# Side-chain replacements in a nanobody against a PemK/MazF family toxin

A helical aspartate, hydrogen-bonded to the backbone of a nanobody loop, stands out at the edge of an otherwise largely hydrophobic site. It belongs to the target, a type II toxin-antitoxin system PemK/MazF family toxin from Micrococcaceae. All structures and binding effects described here are computed and have yet to be confirmed by experiment.

Target sequence: MPPEQNRTTHPRRPVVVLTGDHKNDDSDWPIVVVCPVSSGAQVSEYDVRIPANTGGLSSKGWARVCLIQPLDKAFLDDRIGQLEANMVDQLMANYLGYLGAI

Starting nanobody, numbered sequentially rather than by an antibody scheme: QVQLQESGGGLVQPGGSLRLSCAASGSTSGLFAMGWYRQDPGKGRELVALILFGGFTIYAGSVKGRFTISRDNAKNTVYLEMSSLKPEDTAVYYCNALRLLPGPGYEQFWGQGTQVTVSS

Predicted starting complex, target first:
């Protein structure tokens, strides 16, 4: 997780924002739901591979589905890109599997 | 806050076809998936089919190849085309919609159910 919302770079991590634009754009609602992205090896069967040069990432990463969590909007920094709808769906399908819904 | 209205159930002969519809209304912001579960008497509800907003579909193994789920994004409506129906498909079919919670997990909404009966 990014520990700070200002422009410090330490430690800064990309996230996929999963909440819809209505809640994301509501200045009175302080929370978004995010999926952290990090590099390295797959750790969980639920991790979703994000290829290099995808969604604003220059190198391969993993969406860490088991770490999906609420985040104060104040900790978000700049948008670096957008994932295709099918990849977001894969993320959500894996989350449903992790939660035991499917 | 989310209302689900199913239609299209009924009585059909083995090998026949039915089309179920489910329209979502109310506070639909944040829904990310819709679909159907079904319930045999004396059992819990089991997944039949689910469609996510990007178009990704999930089917129970027992219906794969015979049932097709689809979504009309503009109408917040999902459809289940059921073909090659078998007596084992007899159940109450419940529309289901999923919304992401601000905390961990998701919220579910259920329709009232529609009876599908496959019998000669």
């Amino acid at each position: 997780m990014p520990p700070e919302q200002n422009r410090t770079t330490h430690p800064r991590r990309p996230v996929v924002v999963l909440t819809g634009d209505h809640k994301n754009d509501d200045s009175d609602w302080p929370i978004v739901v995010v999926c952290p992205v990090s590099s390295g090896a797959q750790v969980s069967e639920y991790d979703v591979r994000i290829p290099a040069n995808t969604g604003g990432l220059s190198s391969k990463g993993w969406a860490r589905v088991c770490l999906i969590q609420p985040l104060d909007k104040a900790f978000l920094d700049d948008r670096i890109g957008q994932l295709e709808a099918n990849m977001v769906d894969q993320l959500m399908a894996n989350y449903l599997g992790y939660l035991g819904a499917i | 806050q989310v209302q689900l209205q199913e239609s299209g159930g009924g009585l059909v002969q083995p090998g026949g076809s039915l089309r179920l519809s489910c329209a979502a209304s109310g506070s639909t912001s944040g829904l990310f998936a819709m679909g159907w579960y079904r319930q045999d008497p004396g059992k819990g509800r089991e997944l039949v089919a689910l469609i996510l907003f990007g178009g990704f579909t999930i089917y129970a193994g027992s219906v794969k190849g015979r049932f097709t789920i689809s979504r009309d994004n503009a109408k917040n409506t999902v459809y289940l085309e059921m073909s090659s129906l078998k007596p084992e498909d007899t159940a109450v079919y419940y529309c289901n919609a999923l919304r992401l919670l601000p905390g961990p997990g998701y919220e579910q909404f259920w329709g009232q159910g529609t009876q599908v009966t496959v019998s000669s």

That aspartate, Asp89, bonds to binder residues 54 to 56 in CDR2. The binder's Phe32, Leu52 and Leu98 cover target Met92, Ala93 and Leu96, while CDR3 also reaches target Leu18, Trp29, Val33 and Tyr95. Each mutant is made from, and compared with, the best design so far, called the incumbent.

## 1. F53R

Predicted affinity is higher with F53R in CDR2. The phenylalanine only grazes target Asp89, whereas the arginine lies against target Met1; binder Pro102 meanwhile loses its packing against target Trp29. A flexible, polar side chain may suit this peripheral position better than a ring with little to cover. The mutant becomes the incumbent.

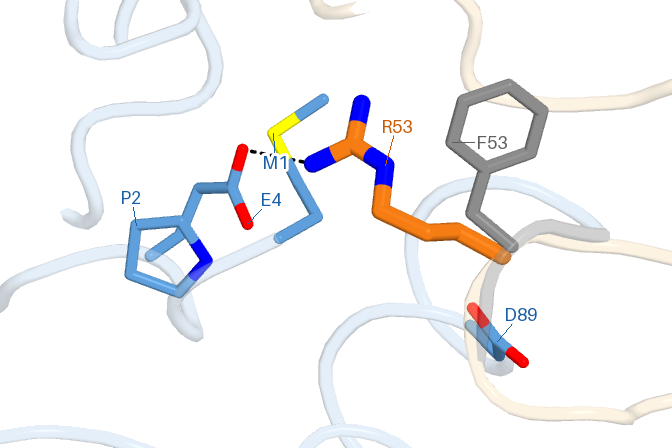
F53R, with the old side chain in gray, the new one in orange, and target Met1, Pro2, Glu4 and Asp89 in blue. Dashes in these pictures mark polar contacts in a single prediction; a bond that most other predictions lack is treated as absent in the text.

## 2. S29Y, L52K and L100W

Together, S29Y, L52K and L100W are predicted to be strongly deleterious, and no reliable complex emerges. In the incumbent, Leu52 rests on target Asp89, Met92 and Ala93, Leu100 sits among target Leu18, Val33 and Tyr95, and Ser29 skims target His22. Charge or bulk in place of either leucine could disrupt packing, but the effects cannot be separated.

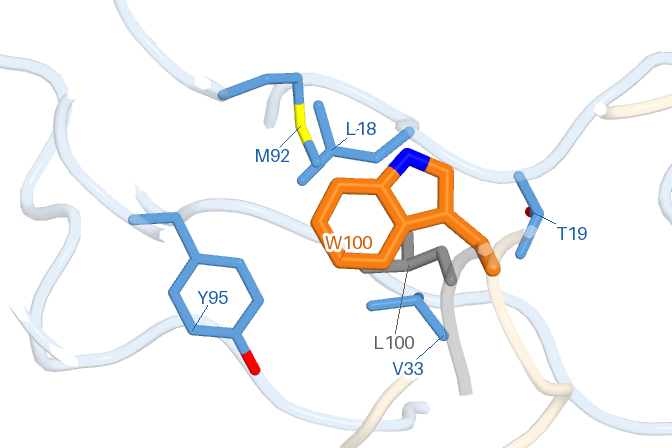
L100W superposed on the incumbent's pose, near target Leu18, Val33 and Tyr95.

## 3. L50Y, L52H and R53V

With L50Y, L52H and R53V, all in CDR2, predicted affinity is much lower. The binding mode is uncertain, so only the old contacts can be read. Binder Leu50 has marginal contact with target Leu96 and Ile102, and binder Arg53 meets target Met1. Binder Leu52 is the most engaged, which makes polar histidine there a plausible contributor.

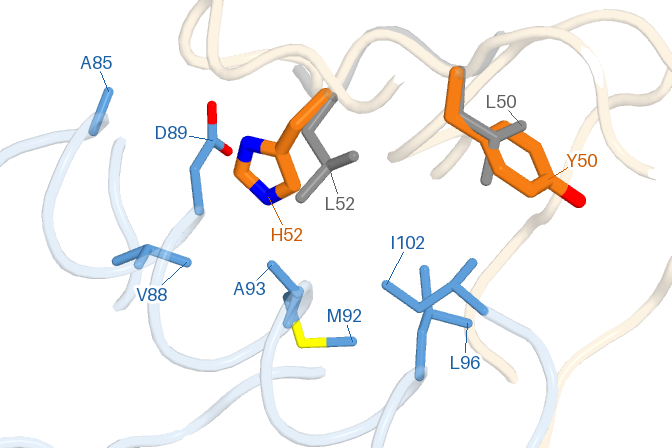
L52H and L50Y overlaid on the incumbent's pose, with target Asp89, Met92, Leu96 and Ile102.

## 4. G30E, L100T and P104G

Combining G30E, L100T and P104G gives far lower predicted affinity and no dependable pose. Threonine is shorter and more polar than the leucine that meets target Leu18 and Val33. Binder Gly30 and Pro104 only brush target His22 and Tyr95, respectively, but replacing them could alter loop flexibility. Any of the three may contribute.

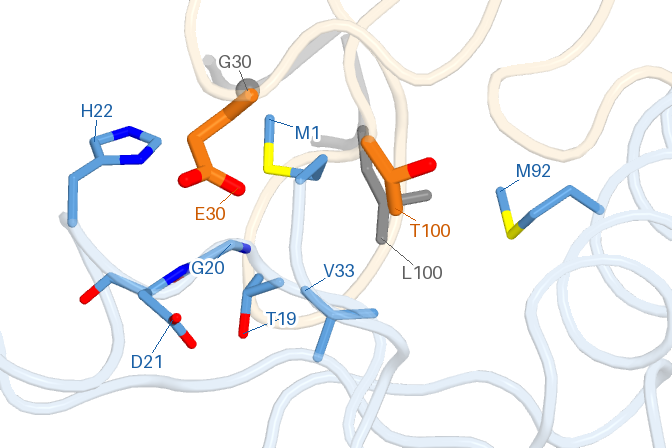
L100T and G30E placed on the incumbent's pose, beside target His22, Val33 and Met92.

## 5. L100F

On its own, L100F in CDR3 is predicted to be highly deleterious. The leucine fits against target Leu18, Val33 and Tyr95, but the phenylalanine mutant cannot be placed with confidence. Hydrophobicity thus appears insufficient here: the recess probably accommodates a branched aliphatic chain more readily than a larger, rigid ring.

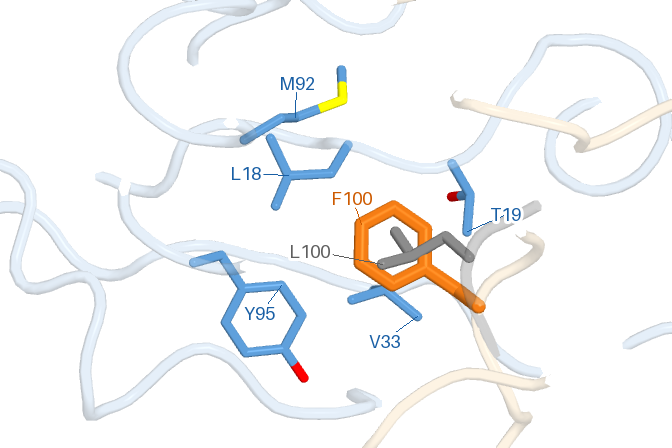
L100F among target Leu18, Thr19, Val33, Met92 and Tyr95.

## 6. S29D

The CDR1 replacement S29D is predicted to be neutral. Aspartate settles against target His22, which serine scarcely reaches. The cost of partly desolvating a carboxylate may offset the closer contact. The incumbent still carries F53R alone.

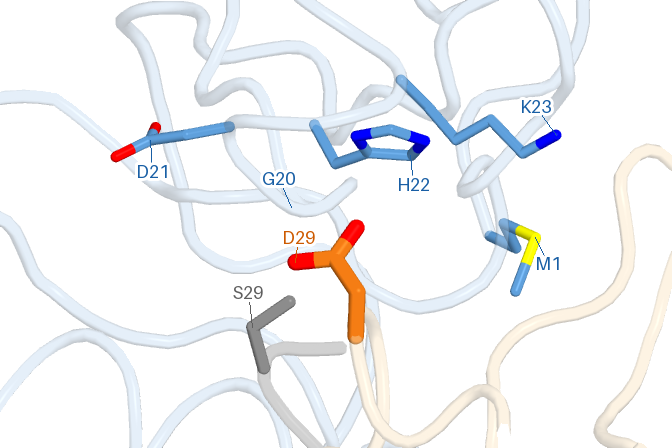
S29D beside target Gly20, Asp21, His22 and Lys23.

## 7. L52F, F56L and G103S

The set L52F, F56L and G103S is predicted to be beneficial. Binder Phe52 keeps the leucine's contacts with target Asp89, Met92 and Ala93 and extends to Leu96. Binder Leu56 gives up target Ala93 but retains the backbone bond to Asp89, while binder Ser103 remains at the margin near target Tyr95. Fuller coverage of the hydrophobic helix is a likely explanation, though not an isolated one. All three replacements are carried forward.

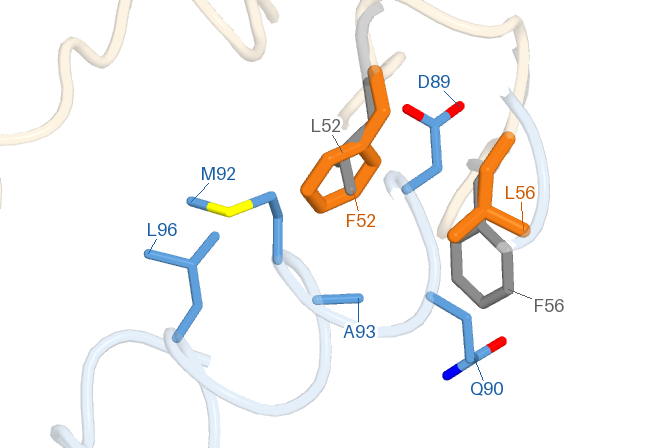
L52F and F56L with target Asp89, Met92, Ala93 and Leu96.

## 8. P104A

Predicted affinity is essentially unchanged by P104A. Proline only brushes target Tyr95; alanine, which has a free backbone NH, forms a backbone hydrogen bond to it and contacts target Val33, Ile68 and Gln69. However, binder Gly105 loses its own bond to Tyr95, and binder Leu100 no longer packs against that residue. Gains and losses seem to cancel, and the incumbent stands.

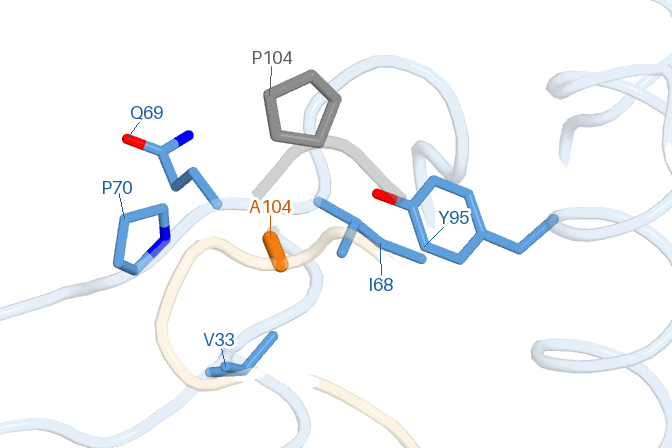
P104A near target Val33, Ile68, Gln69 and Tyr95, with the old binder superposed on the new pose.

## 9. S29D

Repeated on the current incumbent, S29D again leaves predicted affinity about level. A glancing contact with target His22 once more becomes a closer one, suggesting that this edge of the site contributes little. The binder keeps Ser29.

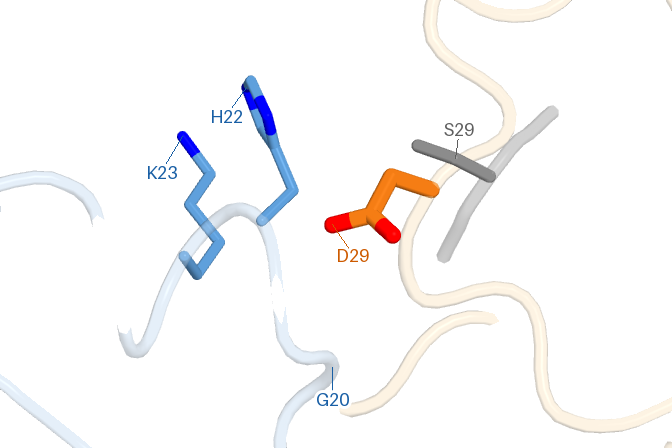
S29D next to target Gly20, His22 and Lys23.

## 10. G30D, F52L and R53Q

As a group, G30D, F52L and R53Q are predicted to be neutral and are not adopted. Binder Asp30 just reaches target Lys23, and restoring leucine at position 52 gives up target Leu96. Binder Arg53 by now only skims target Gly20 and Asp89, so its earlier Met1 contact is not a lasting feature, and glutamine is similarly detached. Unless the replacements compensate for one another, neither Phe52 nor Arg53 is essential.

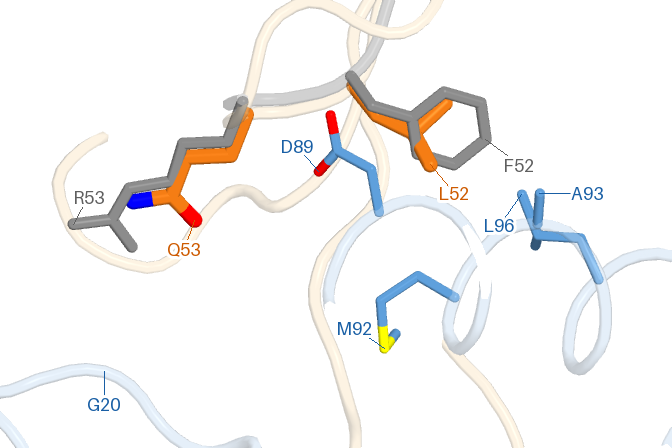
F52L and R53Q with target Gly20, Asp89, Met92 and Leu96.

## 11. P102L, P104A and Y106V

The CDR3 mutant carrying P102L, P104A and Y106V has higher predicted affinity and becomes the incumbent. Binder Leu102 lies against target Thr19 and Trp29, where proline has only light contact with Trp29 and Val33. Binder Ala104 meets target Ile68 and Gln69 and again takes over Gly105's bond to target Tyr95. Binder Val106 keeps target Leu96 and Leu99 and exchanges Ala101 for Tyr95, as binder Leu100 shifts from target Tyr95 to Met92. Since P104A alone is predicted to be neutral, the gain probably requires at least one of the other replacements.

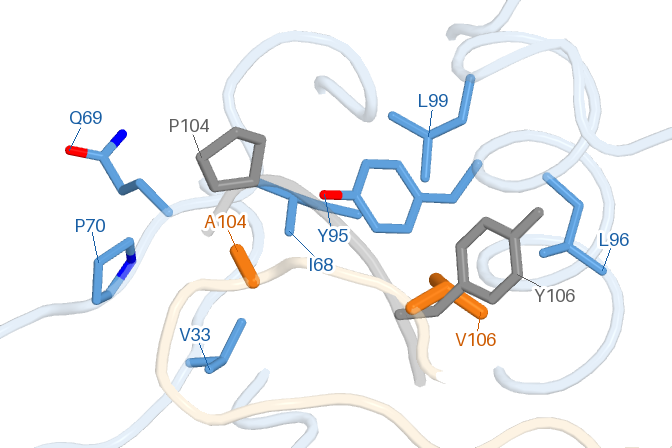
Y106V and P104A with target Ile68, Gln69, Tyr95, Leu96 and Leu99.

## 12. F32L, G54K and I58V

Introducing F32L, G54K and I58V sharply lowers predicted affinity, leaving no trustworthy model of the complex. In the incumbent, Phe32 covers target Met92 and Leu96, Gly54 bonds to target Asp89, and Ile58 grazes target Ala93 and Ile102. Reduced hydrophobic cover and a disturbed CDR2 turn are both possible causes.

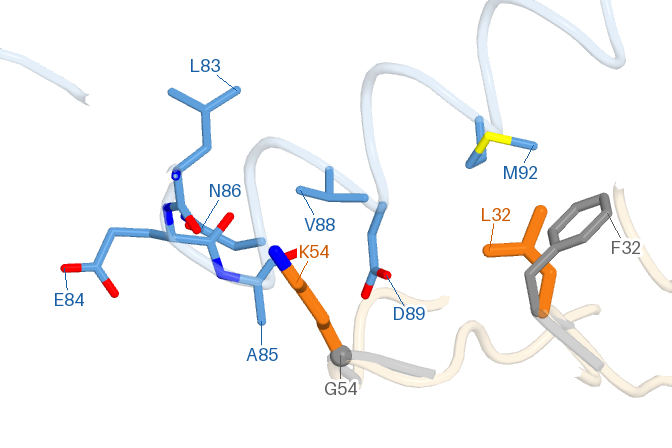
F32L and G54K mapped onto the incumbent's pose, near target Ala85, Val88, Asp89 and Met92.

## 13. G55K

G55K makes little difference to predicted affinity. Lysine preserves the glycine's backbone hydrogen bond to target Asp89 but adds no salt bridge, so its side chain presumably faces solvent. Placing a positive charge near an acid does not ensure that they pair. The incumbent retains Gly55.

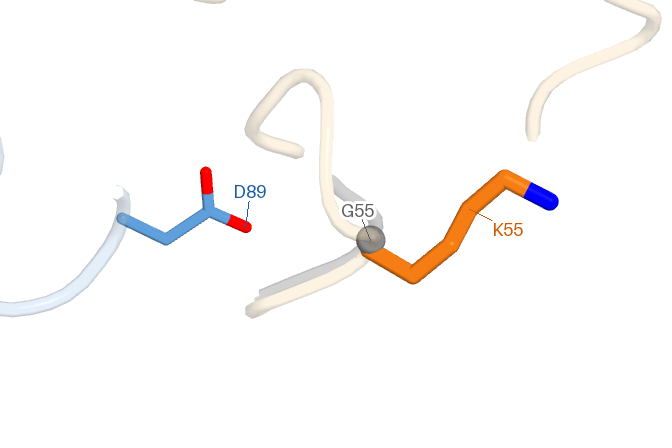
G55K beside target Asp89.

## 14. L50F, G54Y and L56Y

Predicted affinity is lower for the combination of L50F, G54Y and L56Y. Both tyrosines keep their backbone bonds to target Asp89; Tyr54 adds packing against target Ala85, Val88 and Asp89, and Tyr56 against Ala93. Binder position 50 loses its faint contact with target Leu96 and Ile102, and binder Leu102 leaves target Thr19. These contacts do not clearly explain the decline, though strain in CDR2 is possible.

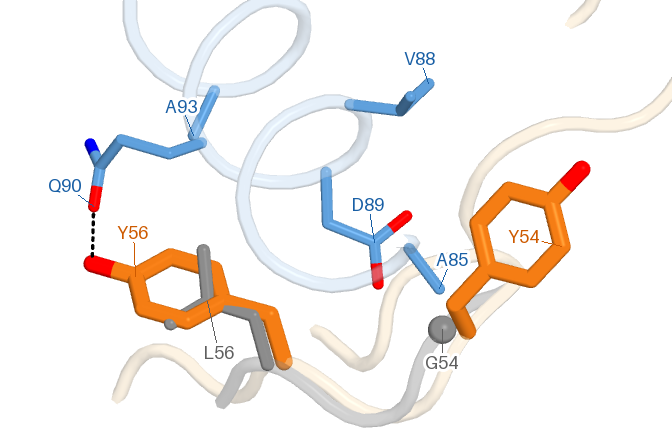
G54Y and L56Y with target Ala85, Val88, Asp89 and Ala93.

## 15. F52H

The single replacement F52H is predicted to be severely deleterious, with no well-defined pose. Phenylalanine spans target Asp89, Met92, Ala93 and Leu96, a mostly nonpolar surface that would probably leave histidine's ring nitrogens poorly satisfied. Because leucine also serves here, hydrophobicity appears to matter more than aromaticity, consistent with mutants 2 and 3.

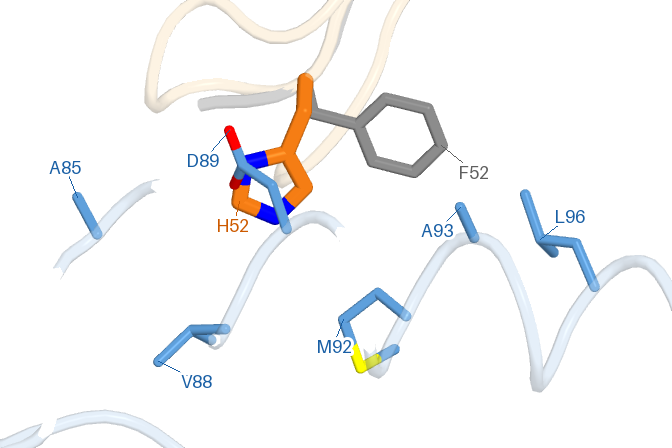
F52H overlaid on the incumbent's pose, with target Asp89, Met92, Ala93 and Leu96.

## 16. G54K

With G54K alone, predicted affinity is far lower and the binder has no reliable placement, so this replacement could by itself account for mutant 12. Glycine may let the turn approach target Asp89 closely enough for its backbone bond without crowding. Tyrosine preserves that bond in mutant 14, however, so size is unlikely to be the whole cause; lysine's charge may also sit poorly beside target Ala85 and Val88.

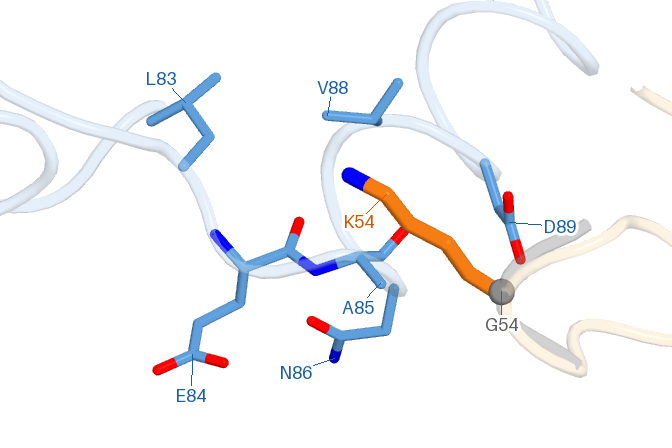
G54K superposed on the incumbent's pose, near target Ala85, Asn86, Val88 and Asp89.

## 17. L98V

Shortening a CDR3 side chain through L98V is predicted to be neutral. Valine hardly reaches target Leu96, against which leucine packs. That contact may be dispensable because binder Phe32, Phe52 and Val106 also cover the same residue. The incumbent is unchanged.

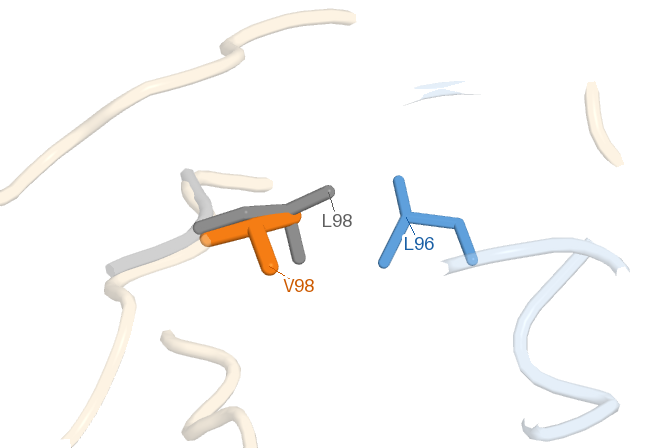
L98V next to target Leu96.

## 18. L102K

L102K results in much lower predicted affinity, and the complex cannot be modelled reliably. The leucine rests against target Thr19 and Trp29. Although lysine can interact favorably with a tryptophan ring, here it probably brings a charge into a patch better suited to nonpolar side chains.

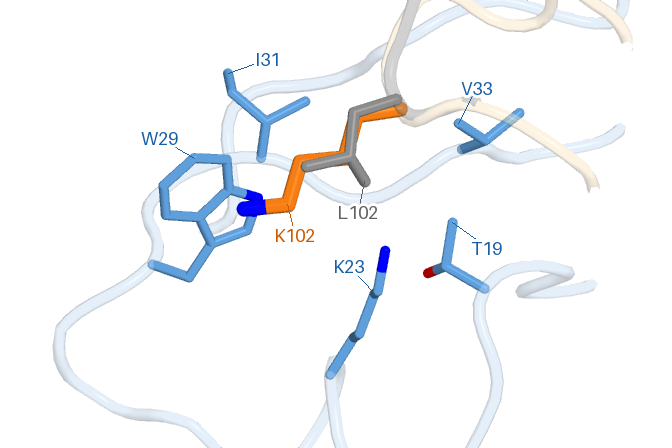
L102K placed on the incumbent's pose, among target Thr19, Lys23, Trp29, Ile31 and Val33.

## 19. L56N, L100I and L102V

Taken together, L56N, L100I and L102V are predicted to be deleterious. Binder Asn56 keeps its contacts with target Asp89 and adds packing and a hydrogen bond to the backbone of target Asn86. Binder Ile100 retains target Leu18, Val33 and Met92, while binder Val102 holds target Trp29 but trades Thr19 for Lys23. The contacts offer no clear cause, although the two β-branched residues may fit CDR3 less well.

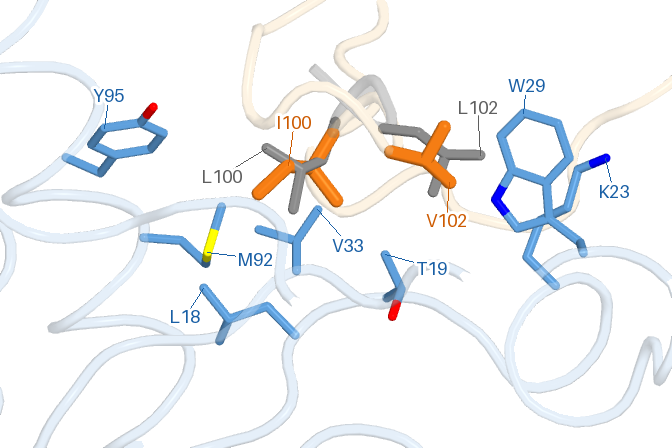
L100I and L102V with target Leu18, Thr19, Lys23, Trp29, Val33 and Met92.

## The best design and what the target favors

Mutant 11 is the best design overall, with a confidently modelled interface and far higher predicted affinity than the starting nanobody. It carries L52F, F53R, F56L, P102L, G103S, P104A and Y106V. Its framework also takes part, with Tyr37 bonding to the backbone of target Ala101 and Leu47 resting on target Ile102.

Final sequence: QVQLQESGGGLVQPGGSLRLSCAASGSTSGLFAMGWYRQDPGKGRELVALIFRGGLTIYAGSVKGRFTISRDNAKNTVYLEMSSLKPEDTAVYYCNALRLLLSAGVEQFWGQGTQVTVSS

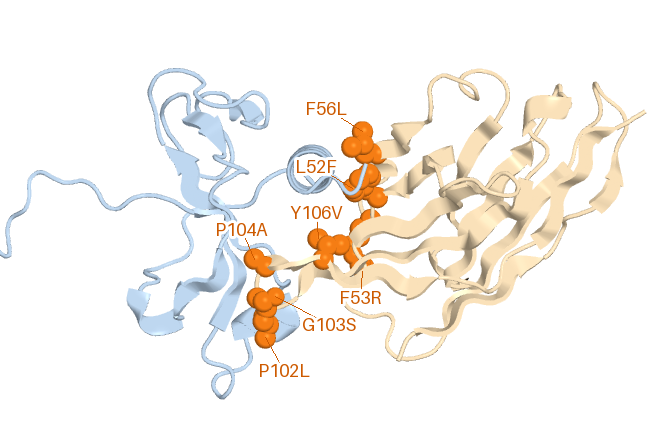
The final complex, with the target in pale blue, the binder in pale orange and side chains that differ from the start as orange spheres.

The predictions favor a binder that holds target Asp89 through the backbone of residues 54 to 56 and covers the adjoining helix with nonpolar side chains. Glycine is preferred at position 54, whereas 55 tolerates lysine and 56 accepts phenylalanine or leucine. Position 52 calls for phenylalanine or leucine, working alongside binder Phe32 and Val106 across target Met92, Leu96 and Leu99. In CDR3, the favored arrangement has leucine at 100 against target Leu18 and Val33, leucine at 102 against target Thr19 and Trp29, and a backbone bond to target Tyr95.

The same predictions argue against histidine at binder position 52, lysine at 54 or 102, and an aromatic ring at 100. Positions 29, 53 and 98 appear more forgiving. Added contacts alone do not reliably raise predicted affinity, which seems to depend more on matching shape and polarity in the hydrophobic core.